# Designing a nanobody against a mycobacterial esterase

The target is an esterase from Mycobacteriaceae: MVAVDGGGGYWHKRASGDDAGSMVLDELLPMLTDQGLDTSRVGFIGWSMGGYGALLLGARLGPARTAAICAVSPALWTSPGAAAPGAFDDAADYEANSVWGLPALGQIPVRIDCGNSDPFASATREFIAQLPNPPAGGFSPGGHDGGFWSQQLPAEISWLAPLLVRG

The starting nanobody, numbered sequentially like the target: DVQLVESGGGLVQAGGSLGLSCAASGTIYRIVIMGWYRQAPGKQREMVATSLTEDYTDYADSAKGRFTISRDNAKNTVYLQMNSLKPEDTAVYYCNYLIDLAGGFYESYWGQGTQVTVSS

Co-folded model of the target and the binder:
């Protein structure tokens, strides 16, 4: 298991030159392979902005290499106009890096957990409704905070681990 | 250190109106989402209204047409105007702010809650 800090760039190429997503896919995964880890099938798990990142990067890597995606309290925006300042450079950036309607997410096991009191709960319900297949996970009491994420983690790992072995 | 303070709760007769406000203070890089939630005795806390921007708002079905959320970004303040109040609107009302803590971390903060009681 490897943890990555993506910073404030929202896991995609920015006009500033930040691109934590390409760092993971093009630099980190090859480096782990060179160190003897099996990266032929990988799982992605992340929370908040990292939940969005798990969906984006998991879909981009594709169903041949992505064994599973676990998005926890994903920070999702239903349109470019709804997105917070700093999440995307502009509407074109939003569209190029949207996780909405990605066909790969119908070919990869997806789990989504979100708190009932999370400000992203409404967008997350819309996202789940548009997925090709119902994801694992669901909604339960909690907000957008570390307490909720810690409470969900054991179930998320129990879901994720068998999928990594099958691959 | 972020602190949220609600005001405007109280007792009101059915059919009446009440305005809530919530102001945030402390060191804040950016407020991302402002919202109102409520919890009646024996029930789970539920969303009432959220404001992503002045133009992008979401309401629970129970609030649509009766409640209006608005925000004043210069004052870090969110409002909830509640009209045509019903006894079933009786609850503790909480504001919640999703805050960007800088460096790409979002976390939400809750106010202390304010009691709204609607008598028949």
């Amino acid at each position: 298991m490897v943890a990555v800090d993506g910073g404030g760039g929202y896991w995609h190429k920015r006009a500033s030159g930040d691109d934590a997503g390409s760092m993971v896919l093009d630099e980190l995964l090859p480096m782990l392979t060179d160190q003897g880890l099996d990266t032929s099938r990988v799982g992605f798990i992340g929370w908040s902005m990292g939940g969005y990142g798990a969906l984006l990067l998991g879909a981009r890597l594709g169903p041949a290499r992505t064994a599973a995606i676990c998005a926890v309290s994903p920070a999702l925006w239903t349109s470019p106009g709804a997105a917070a300042p700093g999440a995307f450079d502009d509407a074109a950036d939003y569209e190029a890096n949207s996780v909405w309607g990605l066909p790969a997410l119908g070919q990869i096991p997806v789990r989504i957990d979100c708190g009932n009191s999370d400000p992203f709960a409404s967008a997350t319900r819309e996202f789940i409704a548009q997925l090709p297949n119902p994801p694992a996970g669901g909604f339960s009491p909690g907000g957008h905070d570390g307490g909720f994420w810690s409470q969900q983690l054991p179930a998320e790992i129990s879901w994720l681990a068998p999928l990594l072995v099958r691959g | 250190d972020v602190q949220l303070v609600e005001s405007g709760g109280g007792l009101v007769q059915a059919g009446g109106s009440l305005g809530l406000s919530c102001a945030a203070s402390g060191t804040i890089y950016r407020i991302v989402i402002m919202g109102w939630y409520r919890q009646a005795p024996g029930k789970q806390r539920e969303m009432v209204a959220t404001s992503l921007t002045e133009d992008y708002t979401d309401y629970a079905d129970s609030a649509k047409g009766r409640f209006t959320i608005s925000r004043d970004n210069a004052k870090n303040t969110v409002y909830l105007q509640m009209n045509s109040l019903k006894p079933e609107d009786t609850a503790v009302y909480y504001c919640n702010y999703l805050i960007d803590l800088a460096g790409g971390f979002y976390e939400s903060y809750w106010g202390q809650g304010t009691q709204v009681t609607v008598s028949s």

All structures and binding outcomes here come from computation, and none has been measured.

## Design 1

Q: Does predicted binding rise after mutating the nanobody's glycine 104 to serine and serine 108 to arginine?

A: No, it falls sharply, and no reliable pose emerges. In the starting design, our baseline, Ser108 in CDR3 hydrogen-bonds to the backbone of the target's His144, while Gly104 only grazes the surface. Arginine may be too large for that close approach, though either mutation could be responsible.

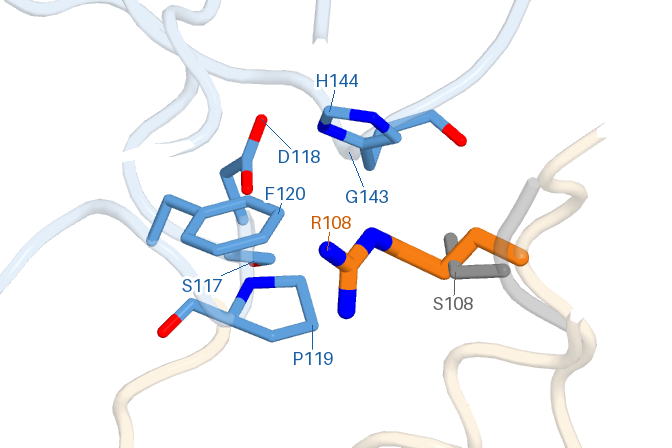
Serine 108 to arginine, overlaid on the earlier pose near the target's Pro119 and His144, with the old side chain gray, the new one orange and target residues blue. In every panel, a dashed line is a polar contact in that particular model; the text follows the consensus of the predictions, so the two can differ.

## Design 2

Q: True or false: mutating valine 32 to leucine, tyrosine 56 to histidine and glycine 103 to proline changes predicted binding very little.

A: False; it improves, and this design becomes the baseline. In CDR1, residue 32 moves from the target's Trp77 to Ala84. In CDR2, histidine keeps tyrosine's contacts with the target's Gly81 and Ala82, while Pro103 remains peripheral. The nanobody's Ser108 also gains packing against the target's Pro119. No single mutation can take the credit.

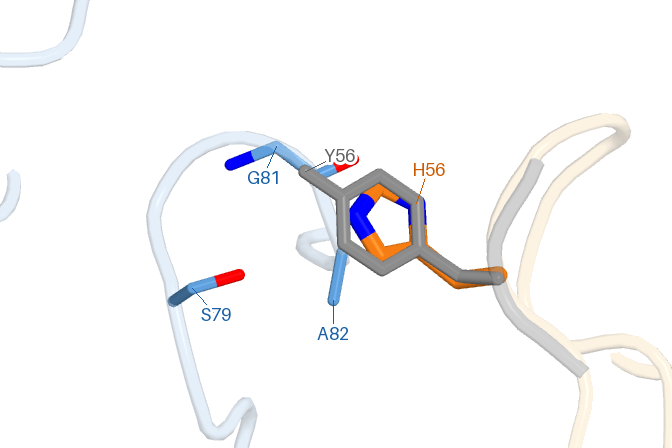
Tyrosine 56 to histidine, beside the target's Ser79, Gly81 and Ala82.

## Design 3

Q: Is the design with leucine 52 to proline and tyrosine 106 to phenylalanine predicted to be the better binder?

A: No, it is predicted to be worse. Leu52 rests on the target's Trp77 and Ala82, whereas proline finds no lasting contact. Phe106 keeps tyrosine's partners, the target's Tyr10, Met49, Ala75 and Phe120, and adds Trp77. The nanobody's Asp58 loses its hydrogen bond to the target's Ser122, so proline may be distorting CDR2.

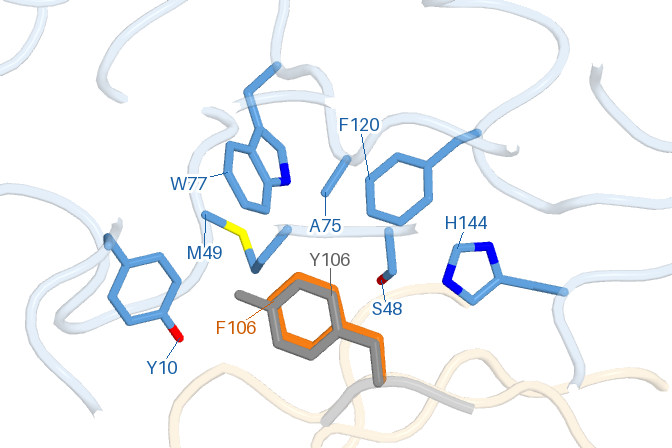
Tyrosine 106 to phenylalanine, among the target's Tyr10, Met49, Ala75, Trp77 and Phe120.

## Design 4

Q: Are arginine 30 to glutamate, glycine 104 to tyrosine and serine 108 to arginine predicted to strengthen or weaken binding?

A: To weaken it greatly, leaving no trustworthy pose. Arg30 packs against the target's Pro85 and donates a hydrogen bond to its backbone, which glutamate's side chain normally cannot do. Arg108 recurs from design 1, making it a suspect too, although position 104 changes both times.

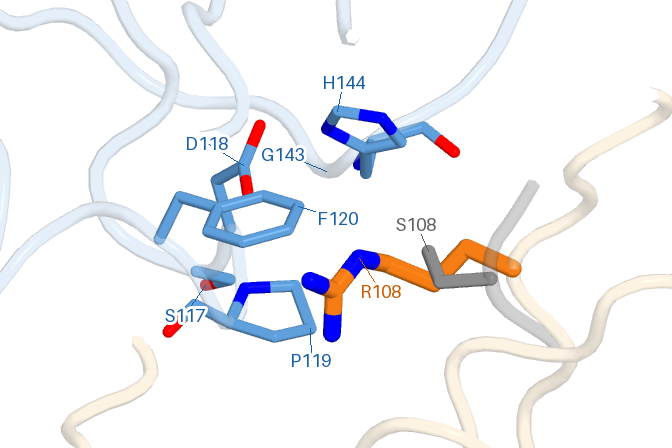
Serine 108 to arginine, overlaid on the earlier pose near the target's Ser117, Pro119 and His144.

## Design 5

Q: Does predicted binding rise with arginine 30 to leucine and leucine 98 to tryptophan?

A: No, it drops steeply, and the complex cannot be placed with confidence. Leucine's side chain cannot replace Arg30's hydrogen bond. Leu98 in CDR3 nestles against the target's Pro119, Phe120 and His144, where tryptophan plausibly lacks room.

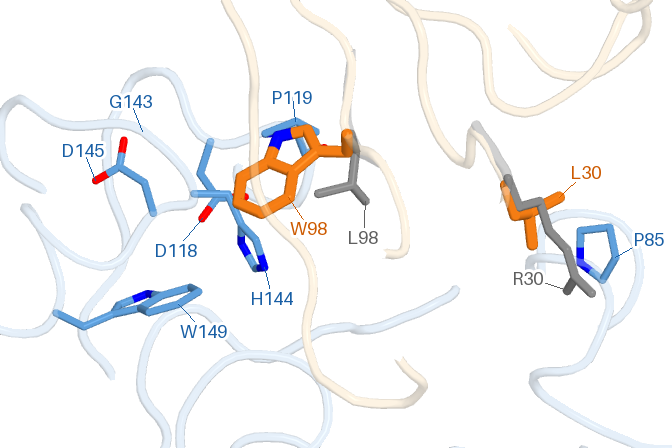
Leucine 98 to tryptophan and arginine 30 to leucine, overlaid on the earlier pose with the target's Pro85, Pro119 and His144.

## Design 6

Q: True or false: histidine 56 to phenylalanine with serine 108 to leucine leaves predicted binding nearly unchanged.

A: False; it deteriorates badly. Phe56 retains contact with the target's Gly81 and Ala82. Leu108 packs against the target's Pro119, Gly143 and His144, but serine's hydrogen bonds to His144 vanish, including the one between backbones. Nonpolar packing seems a poor trade for that pairing.

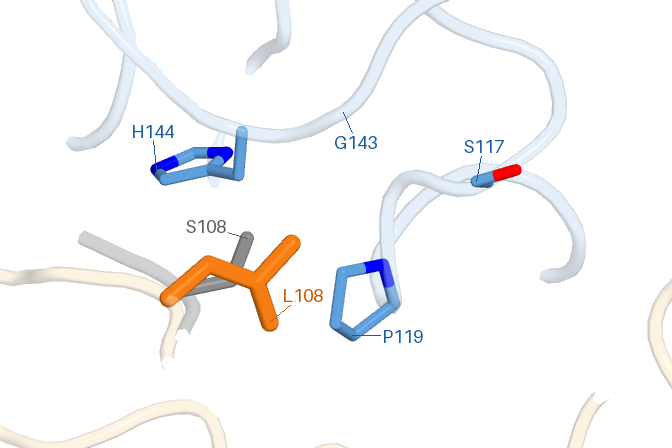
Serine 108 to leucine, beside the target's Pro119, Gly143 and His144.

## Design 7

Q: Do leucine 52 to valine and glutamate 107 to tyrosine make a better predicted binder?

A: No, a comparable one, so the baseline stays. The shorter Val52 holds the target's Trp77 but loses Ala82. Tyr107 keeps glutamate's contact with the target's Asp145, reaches Trp149 and hydrogen-bonds to the backbone of Gly146. Gain and loss may cancel, or both may matter little.

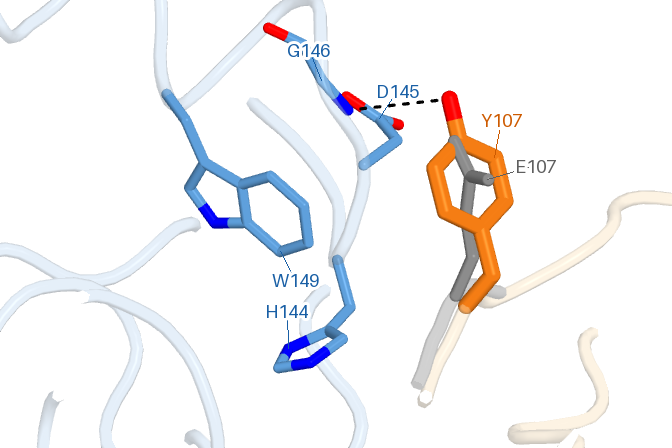
Glutamate 107 to tyrosine, near the target's Asp145, Gly146 and Trp149.

## Design 8

Q: Should we expect proline 103 to tyrosine and glycine 104 to phenylalanine to strengthen or weaken binding?

A: The prediction is weaker binding. The original residues hardly meet the target, whereas both rings reach its Gly8, and Phe104 also covers Tyr10, Met49, Gly86 and Ala87. However, the nanobody's Tyr106 loses that same Tyr10 and Met49 while gaining Trp77. The new bulk may displace existing packing.

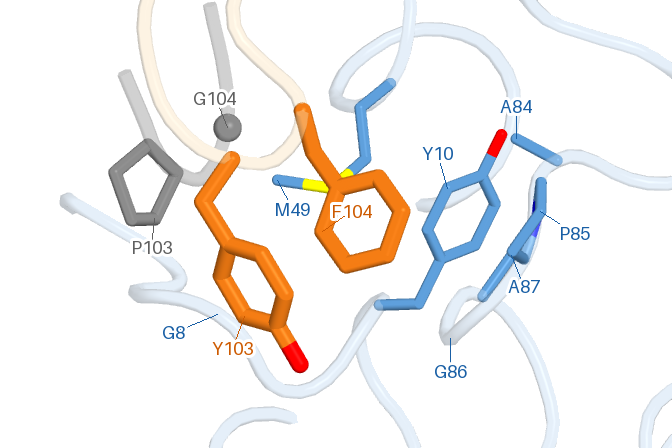
Glycine 104 to phenylalanine and proline 103 to tyrosine, near the target's Gly8, Tyr10 and Met49.

## Design 9

Q: Does predicted binding rise after isoleucine 33 to leucine, leucine 52 to arginine and leucine 98 to phenylalanine?

A: No, it falls a long way, with no dependable pose. Ile33 bridges the target's Trp77 and Pro119, between the patches that the nanobody's Leu52 and Leu98 cover. Changing shape, charge and size together probably spoils this largely nonpolar fit.

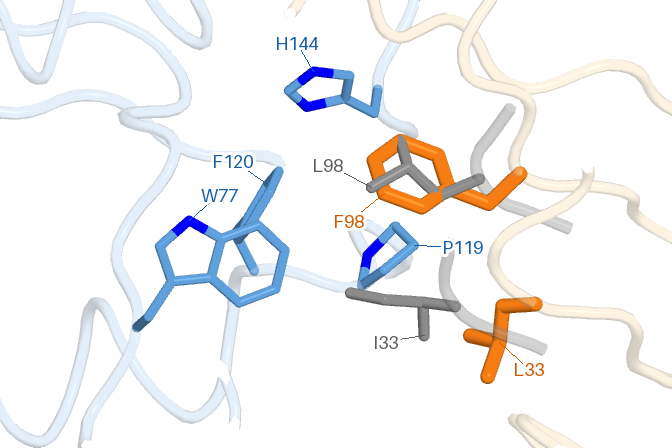
Leucine 98 to phenylalanine and isoleucine 33 to leucine, with the target's Trp77, Pro119, Phe120 and His144.

## Design 10

Q: True or false: histidine 56 to tyrosine with glutamate 107 to alanine makes little difference to predicted binding.

A: False; it becomes much worse. The restored Tyr56 touches the target's Ala82 but misses Gly81. Ala107 gives up glutamate's contact with the target's Asp145 and merely brushes His144. These modest losses do not readily explain so large a decline.

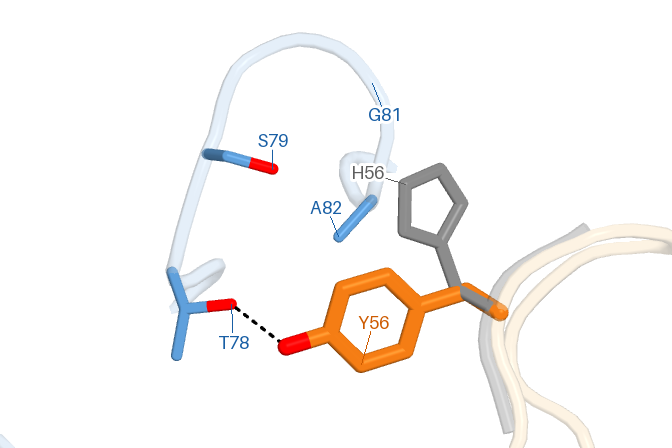
Histidine 56 to tyrosine, beside the target's Gly81 and Ala82.

## Design 11

Q: Is a design carrying leucine 98 to proline and serine 108 to lysine predicted to bind better?

A: No, far worse, and its pose is uncertain. Both original residues meet the target's Pro119 and His144. Proline removes leucine's reach and a backbone hydrogen-bond donor, while lysine puts a long, charged chain where serine fits closely. Either could unseat CDR3.

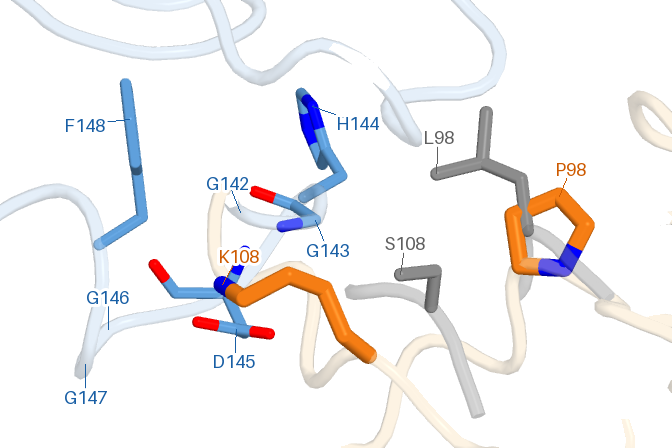
Leucine 98 to proline and serine 108 to lysine, overlaid on the earlier pose near the target's Gly143, His144 and Asp145.

## Design 12

Q: Do leucine 52 to threonine and tyrosine 106 to phenylalanine strengthen or weaken predicted binding?

A: They weaken it. Thr52 keeps the target's Trp77 but loses Ala82, and Phe106 loses the target's Met49. Valine has the same contact as threonine in design 7 without an overall penalty, so threonine's polarity or the missing hydroxyl at 106 may matter, though the companion mutations differ.

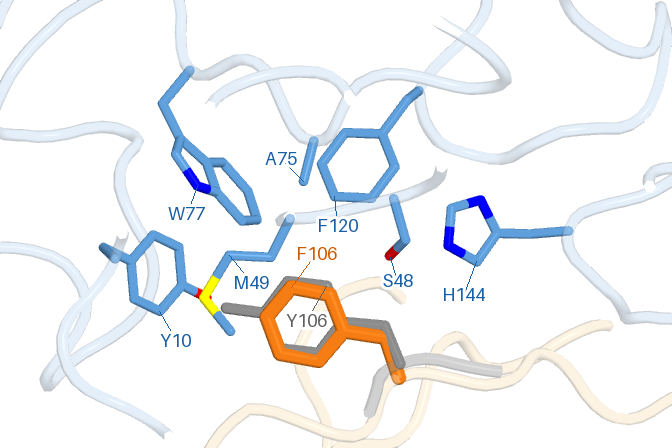
Tyrosine 106 to phenylalanine, with the target's Tyr10, Met49, Ala75 and Phe120.

## Design 13

Q: Does predicted binding rise with leucine 32 to isoleucine, tyrosine 106 to histidine and serine 108 to histidine?

A: No, it falls heavily, and no convincing pose forms. Leu32's contact with the target's Ala84 may tolerate a similar residue. But histidine offers less nonpolar surface than Tyr106 to the target's Phe120 and its neighbours, and needs more room than Ser108. The effects cannot be separated.

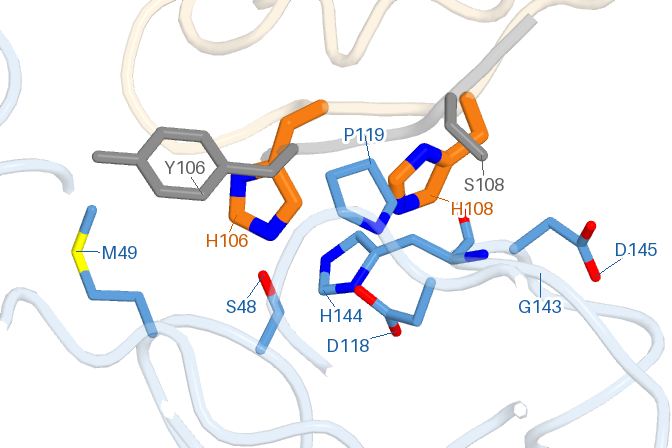
Tyrosine 106 to histidine and serine 108 to histidine, overlaid on the earlier pose near the target's Met49, Pro119 and His144.

## Design 14

Q: True or false: leucine 52 to isoleucine with proline 103 to alanine barely alters predicted binding.

A: False; it improves, and both mutations enter the baseline. Ile52 stays on the target's Trp77 while releasing Ala82, and Ala103, like proline, only skims the surface. The nanobody's framework Tyr37 gains a hydrogen bond to the backbone of the target's Ser117, although Tyr106 loses the target's Met49. A subtle reseating may explain the gain.

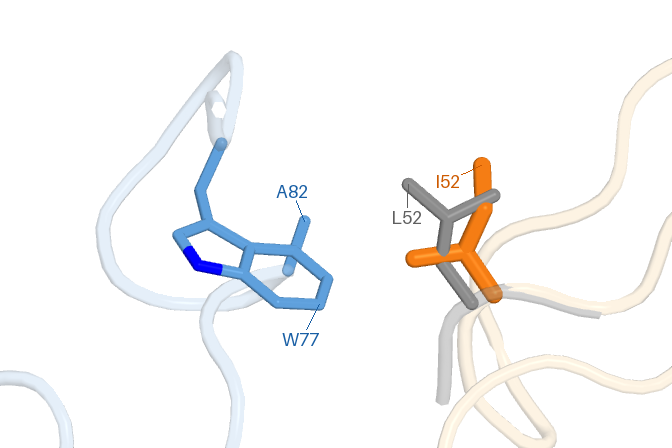
Leucine 52 to isoleucine, beside the target's Trp77 and Ala82.

## Design 15

Q: Do arginine 30 to lysine, isoleucine 52 to lysine and tyrosine 106 to phenylalanine give a better predicted binder?

A: No, a much poorer one. Lys30 keeps the hydrogen bond to the target's Pro85 but loses the packing. Lys52 and Phe106 retain their predecessors' contacts, yet the nanobody's Tyr37, Thr53 and Asp58 lose their respective links to the target's Ser117, Ala82 and Ser122. A charge beside the target's Trp77 may unsettle this face.

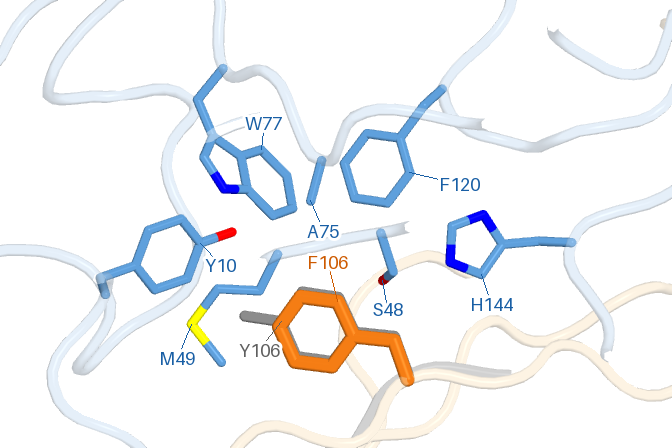
Tyrosine 106 to phenylalanine, near the target's Tyr10, Ala75 and Phe120.

## Design 16

Q: Are isoleucine 52 to proline and asparagine 96 to tyrosine expected to strengthen or weaken binding?

A: To weaken it severely, with no credible pose. Proline probably forfeits isoleucine's packing on the target's Trp77, as design 3 suggests. Asn96, at the base of CDR3, scarcely reaches the target's Pro119, but a tyrosine there could crowd the interface.

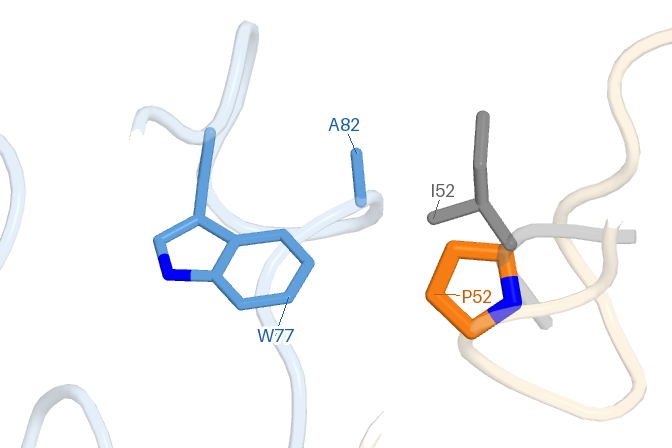
Isoleucine 52 to proline, with the target's Trp77 and Ala82.

## Design 17

Q: Does predicted binding rise after alanine 103 to valine and glutamate 107 to aspartate?

A: No, it falls. Val103 loses alanine's faint contact with the target's Gly8, and Asp107, like glutamate in this baseline, only brushes the target's His144 and Asp145. Tyr106 regains the target's Met49, but Tyr37 loses its hydrogen bond to the target's Ser117, and Ser108 its packing on the target's Pro119. The harm may therefore be indirect.

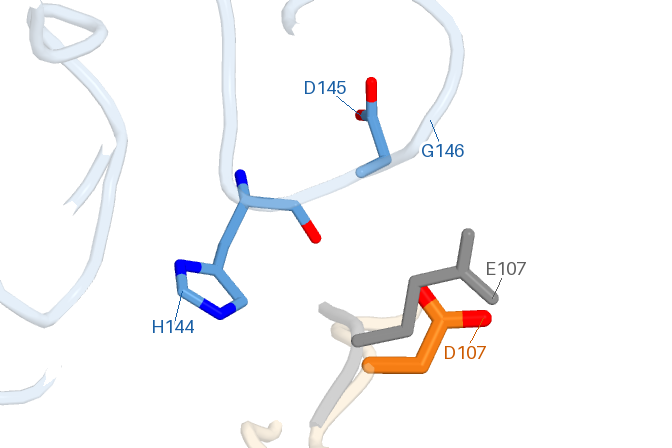
Glutamate 107 to aspartate, near the target's His144, Asp145 and Gly146.

## What this target wants

Design 14 is the best overall, with a confidently modelled interface and predicted binding far better than the start. It carries valine 32 to leucine, leucine 52 to isoleucine, tyrosine 56 to histidine and glycine 103 to alanine.

Its sequence: DVQLVESGGGLVQAGGSLGLSCAASGTIYRILIMGWYRQAPGKQREMVATSITEDHTDYADSAKGRFTISRDNAKNTVYLQMNSLKPEDTAVYYCNYLIDLAAGFYESYWGQGTQVTVSS

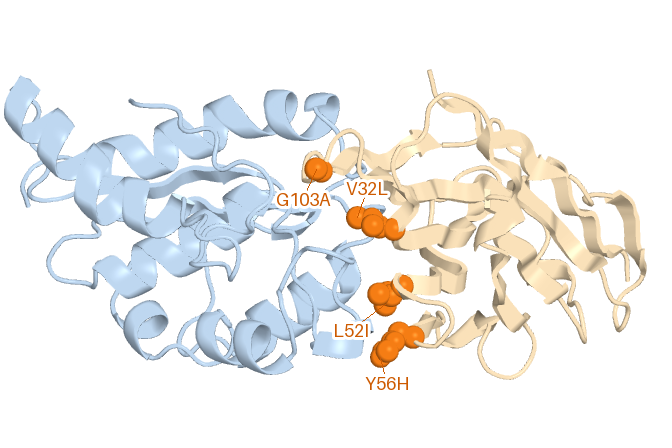
The final complex, with the target pale blue, the nanobody pale orange and side chains that differ from the start as orange spheres.

Because mutations always come in groups, each position's preference is an inference. The predictions favor medium-sized aliphatic residues on the target's nonpolar patches: Ile33 and Ile52 on Trp77, Leu98 on Pro119 and Phe120, and Leu32 on Ala84. They favor Tyr106 against the target's Tyr10, Ala75 and Phe120, and His56 over its Gly81 and Ala82.

Around this packing, they favor hydrogen bonds from the nanobody's Ser108, Arg30 and Tyr37 to the target's backbone at His144, Pro85 and Ser117 respectively, and from Asp58 to the target's Ser122. Framework Trp110 adds packing on that same Ser117.

The predictions argue against larger residues at nanobody position 108, aromatics or proline at 98, proline or positive charge at 52, and replacing Arg30 or Tyr106. They favor keeping 103 and 104 small, and 107 as glutamate or perhaps tyrosine. Extra contacts appear to be worth little when they disturb the packing and hydrogen bonds already in place.